# Swapping side chains on a minibinder for a carbohydrate kinase

A tyrosine sits on a helix of the FGGY-family carbohydrate kinase from *Pseudoramibacter alactolyticus*, offering a partner both a broad aromatic ring and a hydroxyl for hydrogen bonds. Around it lie more helical surface and the edge of a β-strand. An 83-residue minibinder covers this site with two helices and two strands.

Target sequence: MTADTNQATLWRAVLEAIGYEYMGVTDTYRTGSVDLSQITVTEGGSRSDLWNQIKADMLDSMVTTLQKSGGAVMTNVVIAAYAVGDITDLKGAFDTWLAVKKVYKPNPENTAYYRKIYNMRTKLIHEEMQSSFNLLEKIRNEKI

Starting binder: SFPSLTRAAAIGTLLALTEDPEERRRIYREGLREARREGDDARAAVIRQHYDLARSGMVILAALLEDDDGRVTLIISLGPRSR

Computed backbone of the complex, before any changes:
């Protein structure tokens, strides 16, 4: 393994750790009362094909980059304005100024891989917390 | 439901954009109180998730969009980093 290979592997692992946080958010939305047809992640300014593809694969969703510099800022302004009620037609606002540069589509095989790892990771964390709680109760009851 | 999750996404967006921890906590508590009054566990869970991410410094804005075919899309946009 070269130094460049080790750095690339470490960088990918950091990106994947961030991606697992996003999966937590999207899973919570998906388990709500609404059947989501798709999840689209819009991210302007990102020049990393690797990071954009990883996000698409992990979230099982399209990731969109924008033509214009500052497009992510405009997307954020629109979503924020919609959140406070200043905009009531999100679709119309979205269509008026969003110019797509590139779309990253999920690879089903990679999506399945990340889902398997995420499920194992979540199960391990849950079991570890439960074991720690059980141990603390045991210590208290045994008058250590 | 779509209106419930749209409300949750709006609150989540406000949490991400609020830098003052006291005001963020106030928005969070009011959002949870709304969800509890309606018995809406899904909305509460989404709001909690957004609150935890906002406290960790992640700026994630969210909205729900319904297209002409009635399909619901979750739009997630990454904001500038707060730190």
């Amino acid at each position: 393994m070269t130094a460049d290979t080790n750095q690339a592997t470490l960088w990918r692992a950091v990106l994947e750790a961030i991606g697992y946080e996003y999966m937590g958010v999207t899973d919570t939305y998906r388990t709500g009362s609404v059947d989501l047809s798709q999840i689209t992640v819009t991210e302007g300014g990102s020049r990393s094909d690797l990071w954009n593809q990883i996000k698409a694969d992990m979230l099982d969703s399209m990731v969109t980059t924008l033509q214009k510099s500052g497009g992510a800022v405009m997307t954020n302004v629109v979503i924020a304005a919609y959140a406070v009620g200043d905009i009531t037609d999100l679709k119309g606002a979205f269509d008026t100024w969003l110019a797509v540069k590139k779309v990253y589509k999920p690879n089903p095989e990679n999506t399945a891989y990340y889902r398997k790892i995420y499920n194992m990771r979540t199960k391990l964390i849950h079991e570890e917390m439960q074991s720690s709680f059980n141990l603390l109760e045991k210590i208290r009851n045994e008058k250590i | 439901s779509f209106p419930s999750l749209t409300r949750a996404a709006a609150i989540g967006t406000l949490l991400a954009l609020t830098e003052d921890p006291e005001e963020r906590r106030r928005i969070y508590r009011e959002g949870l109180r709304e969800a509890r009054r309606e018995g809406d566990d899904a909305r509460a869970a989404v709001i909690r998730q957004h609150y935890d991410l906002a406290r960790s410094g992640m700026v994630i804005l969210a909205a729900l969009l319904e297209d002409d075919d009635g399909r619901v899309t979750l739009i997630i946009s990454l904001g500038p980093r707060s730190r």

All structures and binding changes here are computed, and none is confirmed by measurement.

The tyrosine is target Tyr29, initially touched by binder Ala9, Val46, His50 and Leu74. The binder's second strand pairs with the target's strand, while its first helix rests against target Ile79, Ala80, Tyr82 and Ala83. Each trial makes its swaps on the best design so far.

## Trial 1: Val46Phe+Leu65Val+Thr73Ser

Carrying these swaps, the modelled complex appears far less stable than the starting one. Originally, binder Val46 touches target Thr28 and Tyr29, Leu65 reaches target Leu90 and Lys91, and Thr73 hydrogen-bonds to target Gln38. The variant cannot be placed reliably, so crowding by phenylalanine and the shorter reach of valine are only possible causes. The starting design stays.

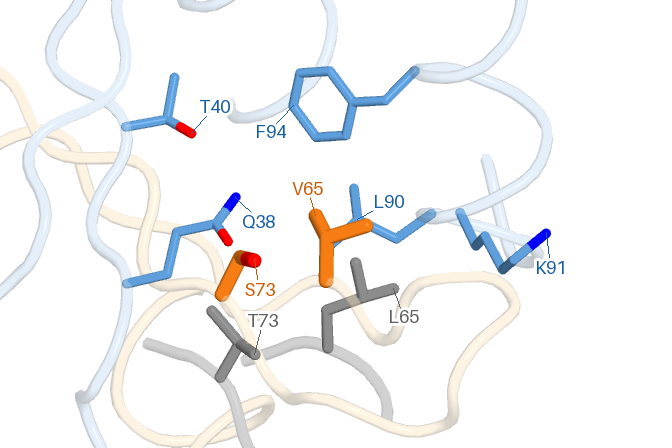
Leu65Val and Thr73Ser near target Gln38, Leu90 and Lys91, with old side chains gray, new ones orange and target residues blue. In every panel, a dashed line is a polar contact in that particular model; some don't hold up in repeat predictions, and the text doesn't count them.

## Trial 2: Phe2Trp+Leu65Arg+Arg71Ala+Leu74Phe

The predicted effect on binding is strongly unfavorable, and the swaps are dropped. Binder Phe2 and Arg71 only graze the target, but Leu74 nestles among target Tyr29, Leu36 and Ile39. No dependable arrangement emerges for the variant. A rigid ring may fit poorly there, and arginine puts a charge where binder Leu65 makes nonpolar contacts.

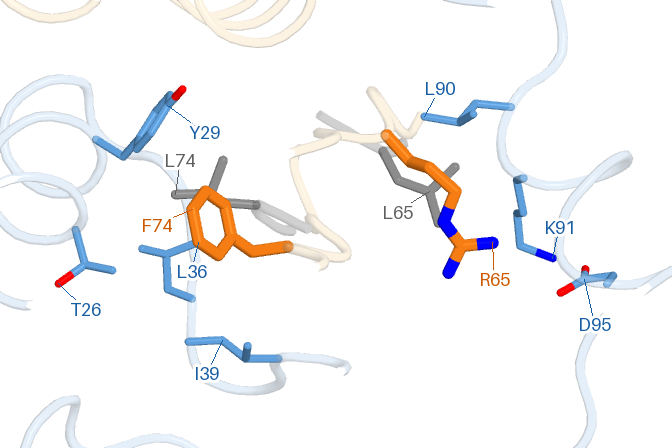
Leu74Phe and Leu65Arg with target Tyr29, Leu36, Ile39, Leu90 and Lys91.

## Trial 3: Leu5Ala+Leu17Thr+Ser77Met

Relative to the starting design, this variant is predicted to bind far worse and is discarded. Binder Leu5 and Leu17 cover target Gly32 and Ala80, small residues that shorter side chains may struggle to reach. Methionine also removes the hydroxyl that links binder Ser77 to target Asn76. The new contacts are too uncertain to check either idea.

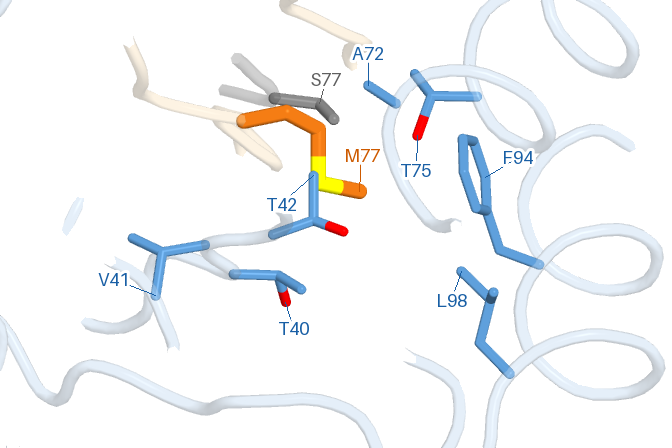
Ser77Met beside target Thr42, Thr75 and Phe94.

## Trial 4: Val46Ile+Gln49His+Ala62Glu

With these swaps, the computed complex appears more stable than the starting one, and all three carry forward. On the binder's first strand, Ala62 hardly reaches the target, whereas Glu62 hydrogen-bonds to target Tyr22 and Tyr29. A carboxylate is a natural acceptor for tyrosine hydroxyls.

On the binder's third helix, Ile46 keeps valine's contacts, and His49 touches target Gly24 as well as Val25. Target Tyr29 changes partners, losing binder Ala9 and His50 and gaining Leu64. This trial alone cannot divide the credit.

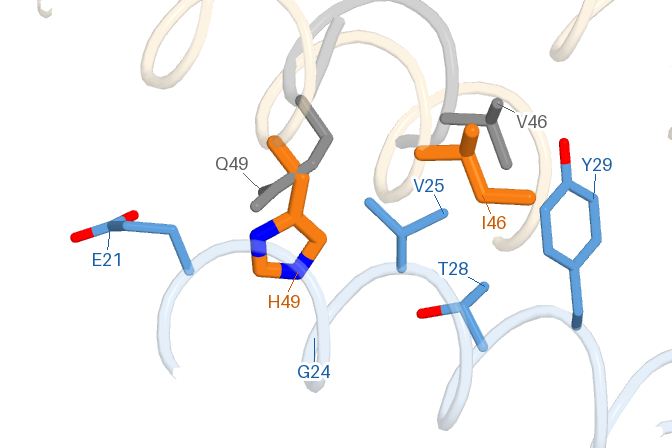
Gln49His and Val46Ile facing target Gly24, Val25, Thr28 and Tyr29.

## Trial 5: Pro80Arg

Pro80Arg has a favorable predicted effect on binding and is kept. Neither residue at this second-strand position touches the target consistently, so direct contacts do not explain the gain. Elsewhere, binder His49 gains a hydrogen bond to target Thr28 and Leu78 settles against target Tyr22, while binder Leu61 and Leu74 lose some packing. Removing proline's backbone constraint may let the strand adjust.

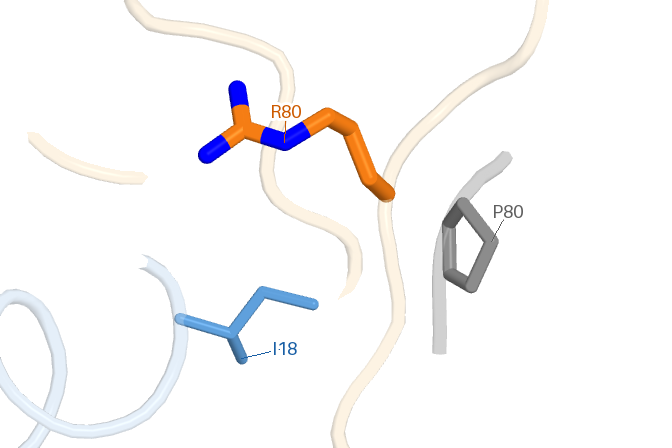
Pro80Arg shown with target Ile18.

## Trial 6: His49Gln+Leu65Thr+Ile76Leu+Leu78Pro

Relative to the best design so far, this set is expected to bind far worse and is dropped. It yields no trustworthy model of the complex. Beforehand, binder Ile76 and Leu78 make backbone hydrogen bonds to target Thr40, Thr42 and Glu43. Proline lacks an amide hydrogen and could distort that pairing, though replacing binder His49 and Leu65 may also matter.

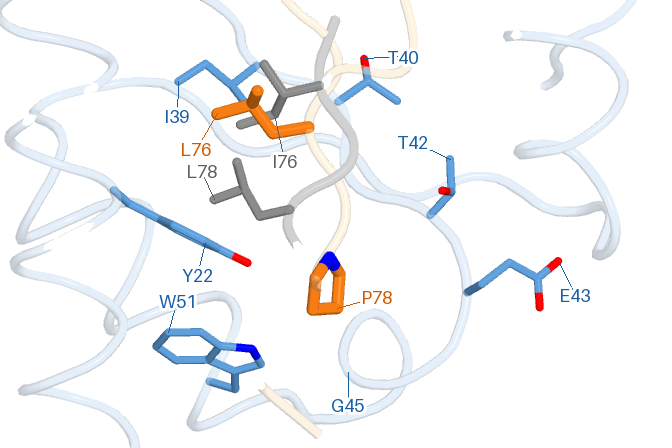
Ile76Leu and Leu78Pro near target Tyr22, Thr42, Glu43 and Trp51.

## Trial 7: Thr6Gln+Ile11Thr+Ile60Val+Ile76Leu

Carrying these four swaps, the modelled complex appears more stable, making this the best design so far. Binder Leu76 preserves the strand pairing and the packing against target Tyr22 and Ile39, and Val60 still touches target Tyr22. Binder Gln6 only brushes target Tyr82, and position 11 has no lasting contact before or after.

The gains appear elsewhere: binder Val72 adds a backbone hydrogen bond with target Ser37, Leu5 meets target Gly32, and Ala10 meets target Tyr82. The binder may simply sit better as a whole.

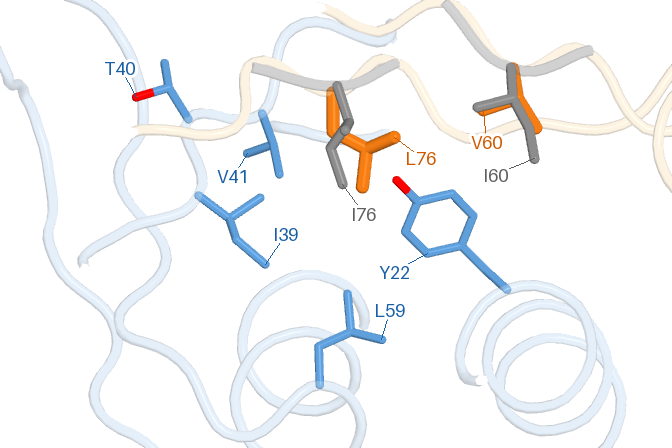
Ile76Leu and Ile60Val around target Tyr22, Ile39 and Val41.

## Trial 8: Leu5Phe+Leu61Tyr+Leu64Arg

The computed effect on binding is strongly unfavorable, so the leucines stay. Binder Leu5 and Leu64 both lean on target Tyr29, and Leu61 touches target Asn76. Two rings and a long charged side chain could overfill these spaces, but the variant's position on the target is unresolved.

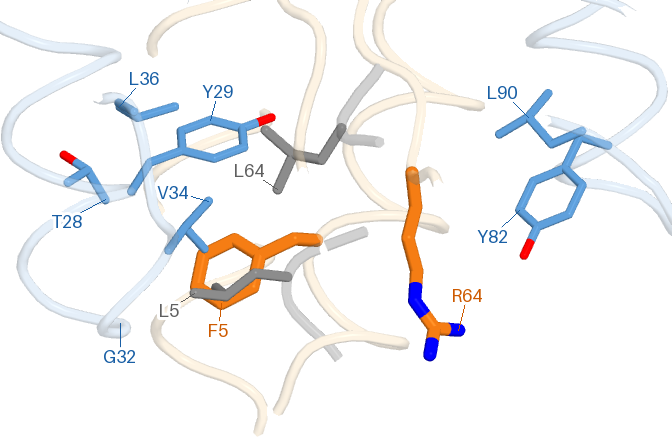
Leu5Phe and Leu64Arg near target Tyr29, Gly32 and Val34.

## Trial 9: Ala45Ile+Leu65Met+Asp67Ser

Against the best design so far, this variant is predicted to bind worse and is set aside. Binder Met65 retains leucine's contacts, and position 67 remains peripheral. Binder Ile45 now presses on target Thr28, while His49 loses its hydrogen bonds to target Thr28 and the Gly24 backbone. The added bulk, one helical turn away, may displace the histidine.

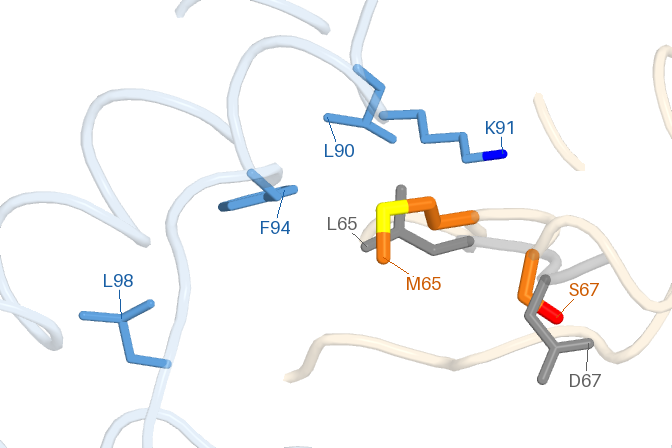
Leu65Met and Asp67Ser beside target Leu90, Lys91 and Phe94.

## Trial 10: Glu62Ala+Leu65Ile+Leu76Ile+Leu78Met

With these swaps, the predicted complex appears far less stable, and none is kept. Binder Ala62 cannot hydrogen-bond to the two target tyrosines. Binder Met78 leaves leucine's place by target Ile18 and Trp51 and moves toward target Glu21 and Val25. The new isoleucines retain much of the earlier contact, so positions 62 and 78 seem the likelier causes.

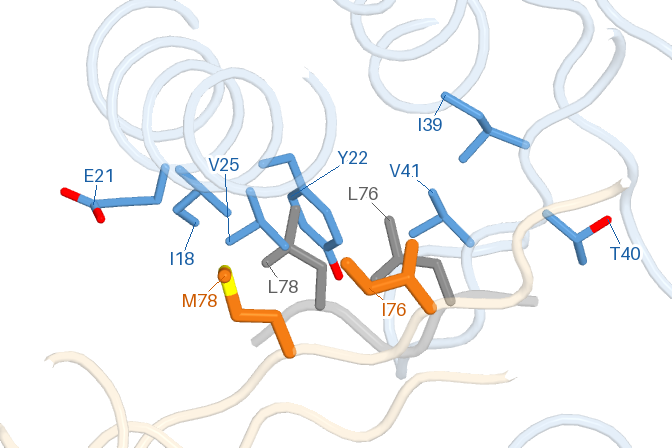
Leu76Ile and Leu78Met among target Ile18, Glu21, Tyr22 and Val25.

## Trial 11: Thr13Asn+His49Gln+Glu62Ala

The predicted effect on binding is strongly unfavorable, and the set is dropped. Binder Gln49 keeps histidine's packing without its hydrogen bonds, Ala62 gives up the bonds to both target tyrosines, and Asn13 loses touch with target Ala83. Binder His50 resumes its bond to target Tyr29, apparently without making up the difference.

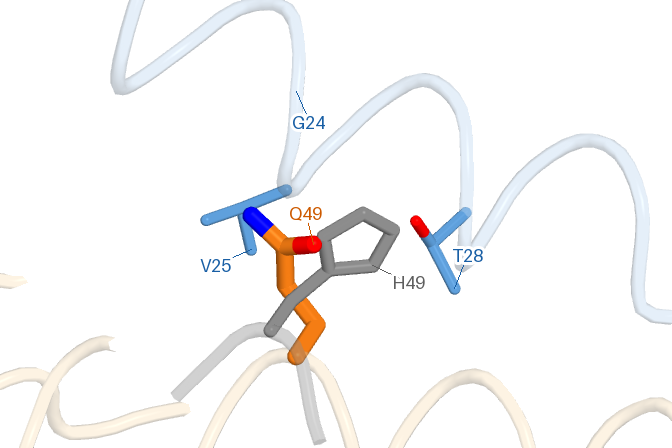
His49Gln opposite target Gly24, Val25 and Thr28.

## Trial 12: Phe2Leu+Met58Asp+Glu62Asp

Relative to the best design so far, this variant is expected to bind worse and is not kept. Binder Asp62 still bonds to both target tyrosines, and position 2 remains marginal. Binder Asp58 loses methionine's contact with target Glu21, and binder Asp52 ends up near that same glutamate. Charge repulsion is a plausible cost, as is a shift to accommodate the shorter acid at 62.

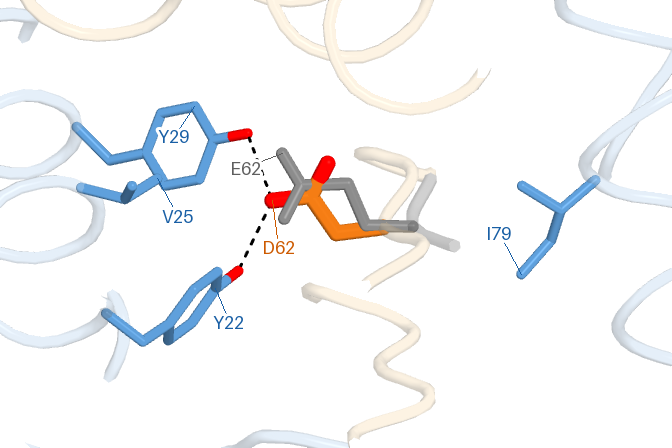
Glu62Asp with target Tyr22 and Tyr29.

## Trial 13: Gln6Val+Leu64Asp+Leu65Asp

Carrying these swaps, the computed complex appears far less stable and has no reliable geometry, so they are discarded. Binder Gln6 makes little contact, but Leu64 covers target Tyr29 and Leu65 lies against target Leu90, Lys91 and Phe94. Aspartates there would probably have to shed water with little in return.

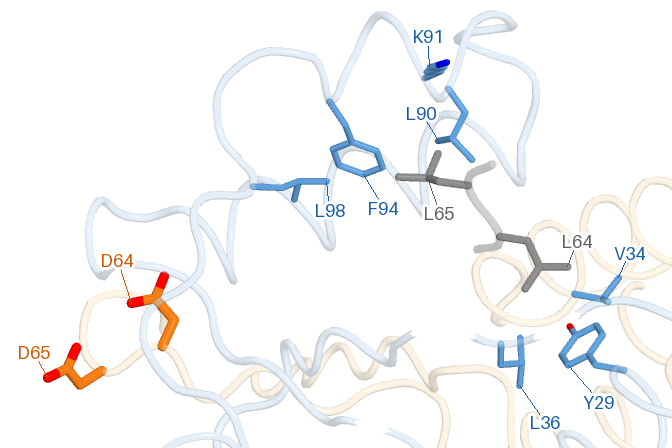
Leu65Asp and Leu64Asp, overlaid on the earlier design's pose, near target Tyr29, Leu90, Lys91 and Phe94.

## Trial 14: Leu78Met

Leu78Met has an unfavorable predicted effect on binding, so leucine stays. Methionine keeps the contacts with target Ile18, Tyr22 and Trp51 and even reaches target Lys55. Farther along the strand, however, binder Val72 and Thr73 lose hydrogen bonds to target Ser37 and Gln38. Leucine's compact, less flexible shape may seat the strand better.

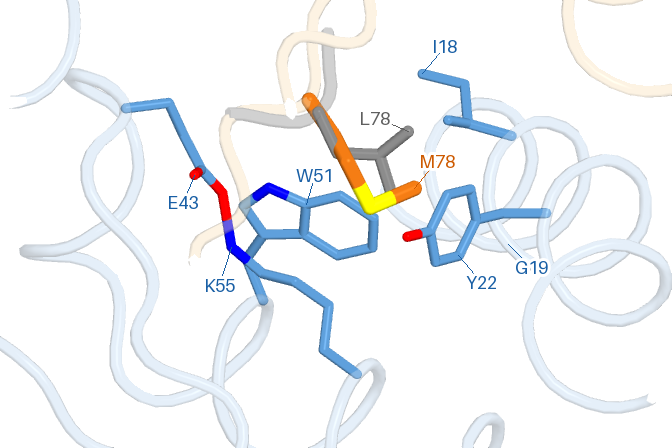
Leu78Met among target Ile18, Tyr22, Trp51 and Lys55.

## Trial 15: Glu62Val

Relative to the best design so far, Glu62Val is predicted to bind worse, and glutamate stays. Valine still touches target Tyr29 but cannot hydrogen-bond to either tyrosine. Binder Ala9 and His50 return to target Tyr29, while Leu53 and Met58 lose target Glu21 and Ile18, respectively. This lone swap supports the inference that glutamate's hydrogen bonds supply something packing alone does not.

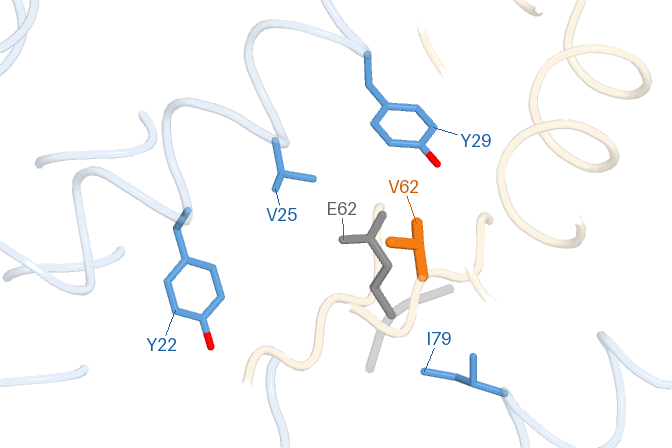
Glu62Val with target Tyr22, Val25 and Tyr29.

## Trial 16: Ala42Ile+Leu64Ala+Ser77Thr

With these swaps, the modelled complex appears far less stable, and they are dropped. Binder Ile42 finds target Thr31, and Thr77 adds a hydrogen bond to target Thr42. Binder Ala64, though, no longer reaches target Tyr29, and binder Ala10, Thr13 and His49 lose contacts too. Uncovering the tyrosine may outweigh the additions.

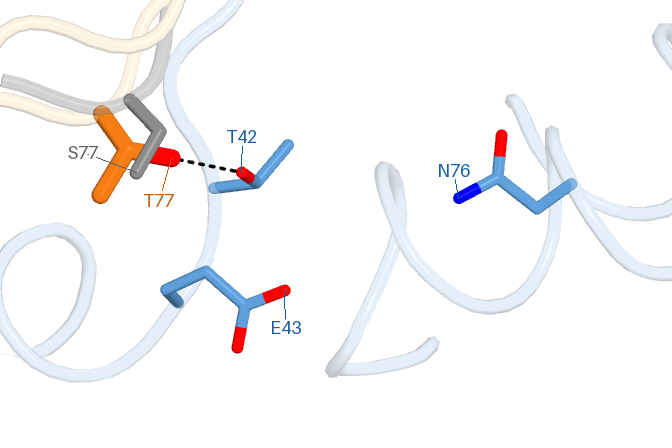
Ser77Thr beside target Thr42, Glu43 and Asn76.

## Trial 17: Ile46Val+Leu53Asn+Leu61Ser+Glu66Lys

The computed effect on binding is unfavorable, and the set is not kept. Binder Val46 loses target Val25, while Lys66 stays at the rim. Binder Asn53 and Ser61 trade packing for hydrogen bonds, to the backbone of target Glu21 and to target Asn76. Such bonds compete with water and may not repay the lost nonpolar contact.

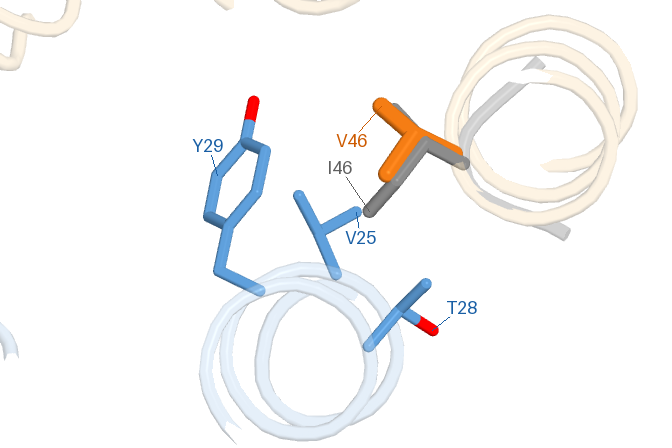
Ile46Val facing target Val25, Thr28 and Tyr29.

## The resulting design

The best design overall comes from trial 7 and is predicted to bind far better than the start. It carries Thr6Gln+Ile11Thr+Val46Ile+Gln49His+Ile60Val+Ala62Glu+Ile76Leu+Pro80Arg.

Final binder: SFPSLQRAAATGTLLALTEDPEERRRIYREGLREARREGDDARAAIIRHHYDLARSGMVVLEALLEDDDGRVTLILSLGRRSR

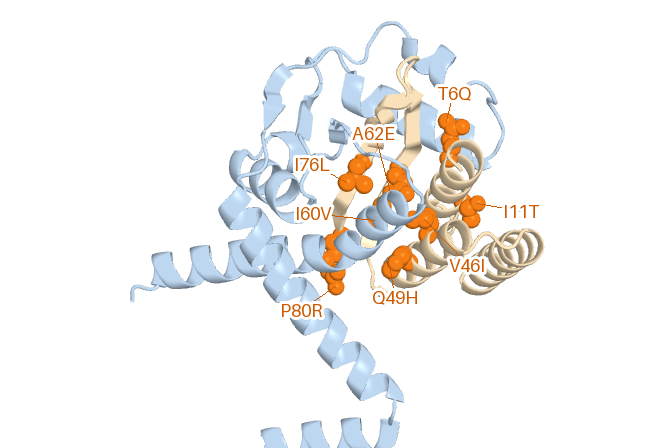
The final complex, with the target pale blue, the binder pale orange and side chains that differ from the start as orange spheres.

## What this target wants

The predictions favor a paired strand backed by nonpolar side chains. Binder residues 72 to 78 run along target Ser37 to Glu43, with Leu74, Leu76 and Leu78 gathered around target Tyr22. At 78, leucine is preferred to methionine.

They also favor well-placed polar groups. Binder Glu62 bridges target Tyr22 and Tyr29 and outperforms valine in a direct comparison. Binder His49 bonds to target Gly24 and Thr28, though its support comes from combined swaps. At binder position 80, arginine is favored over proline despite making no consistent contact.

Around these, the favored design keeps medium-sized aliphatic residues: binder Leu5, Ile46 and Leu64 against target Tyr29, and Leu65 against target Leu90, Lys91 and Phe94. With the caution that grouped swaps share the blame, the predictions argue against shrinking those side chains or replacing them with rings or charges. They likewise disfavor proline within the paired strand, extra acid near target Glu21, and bulk that disturbs binder His49.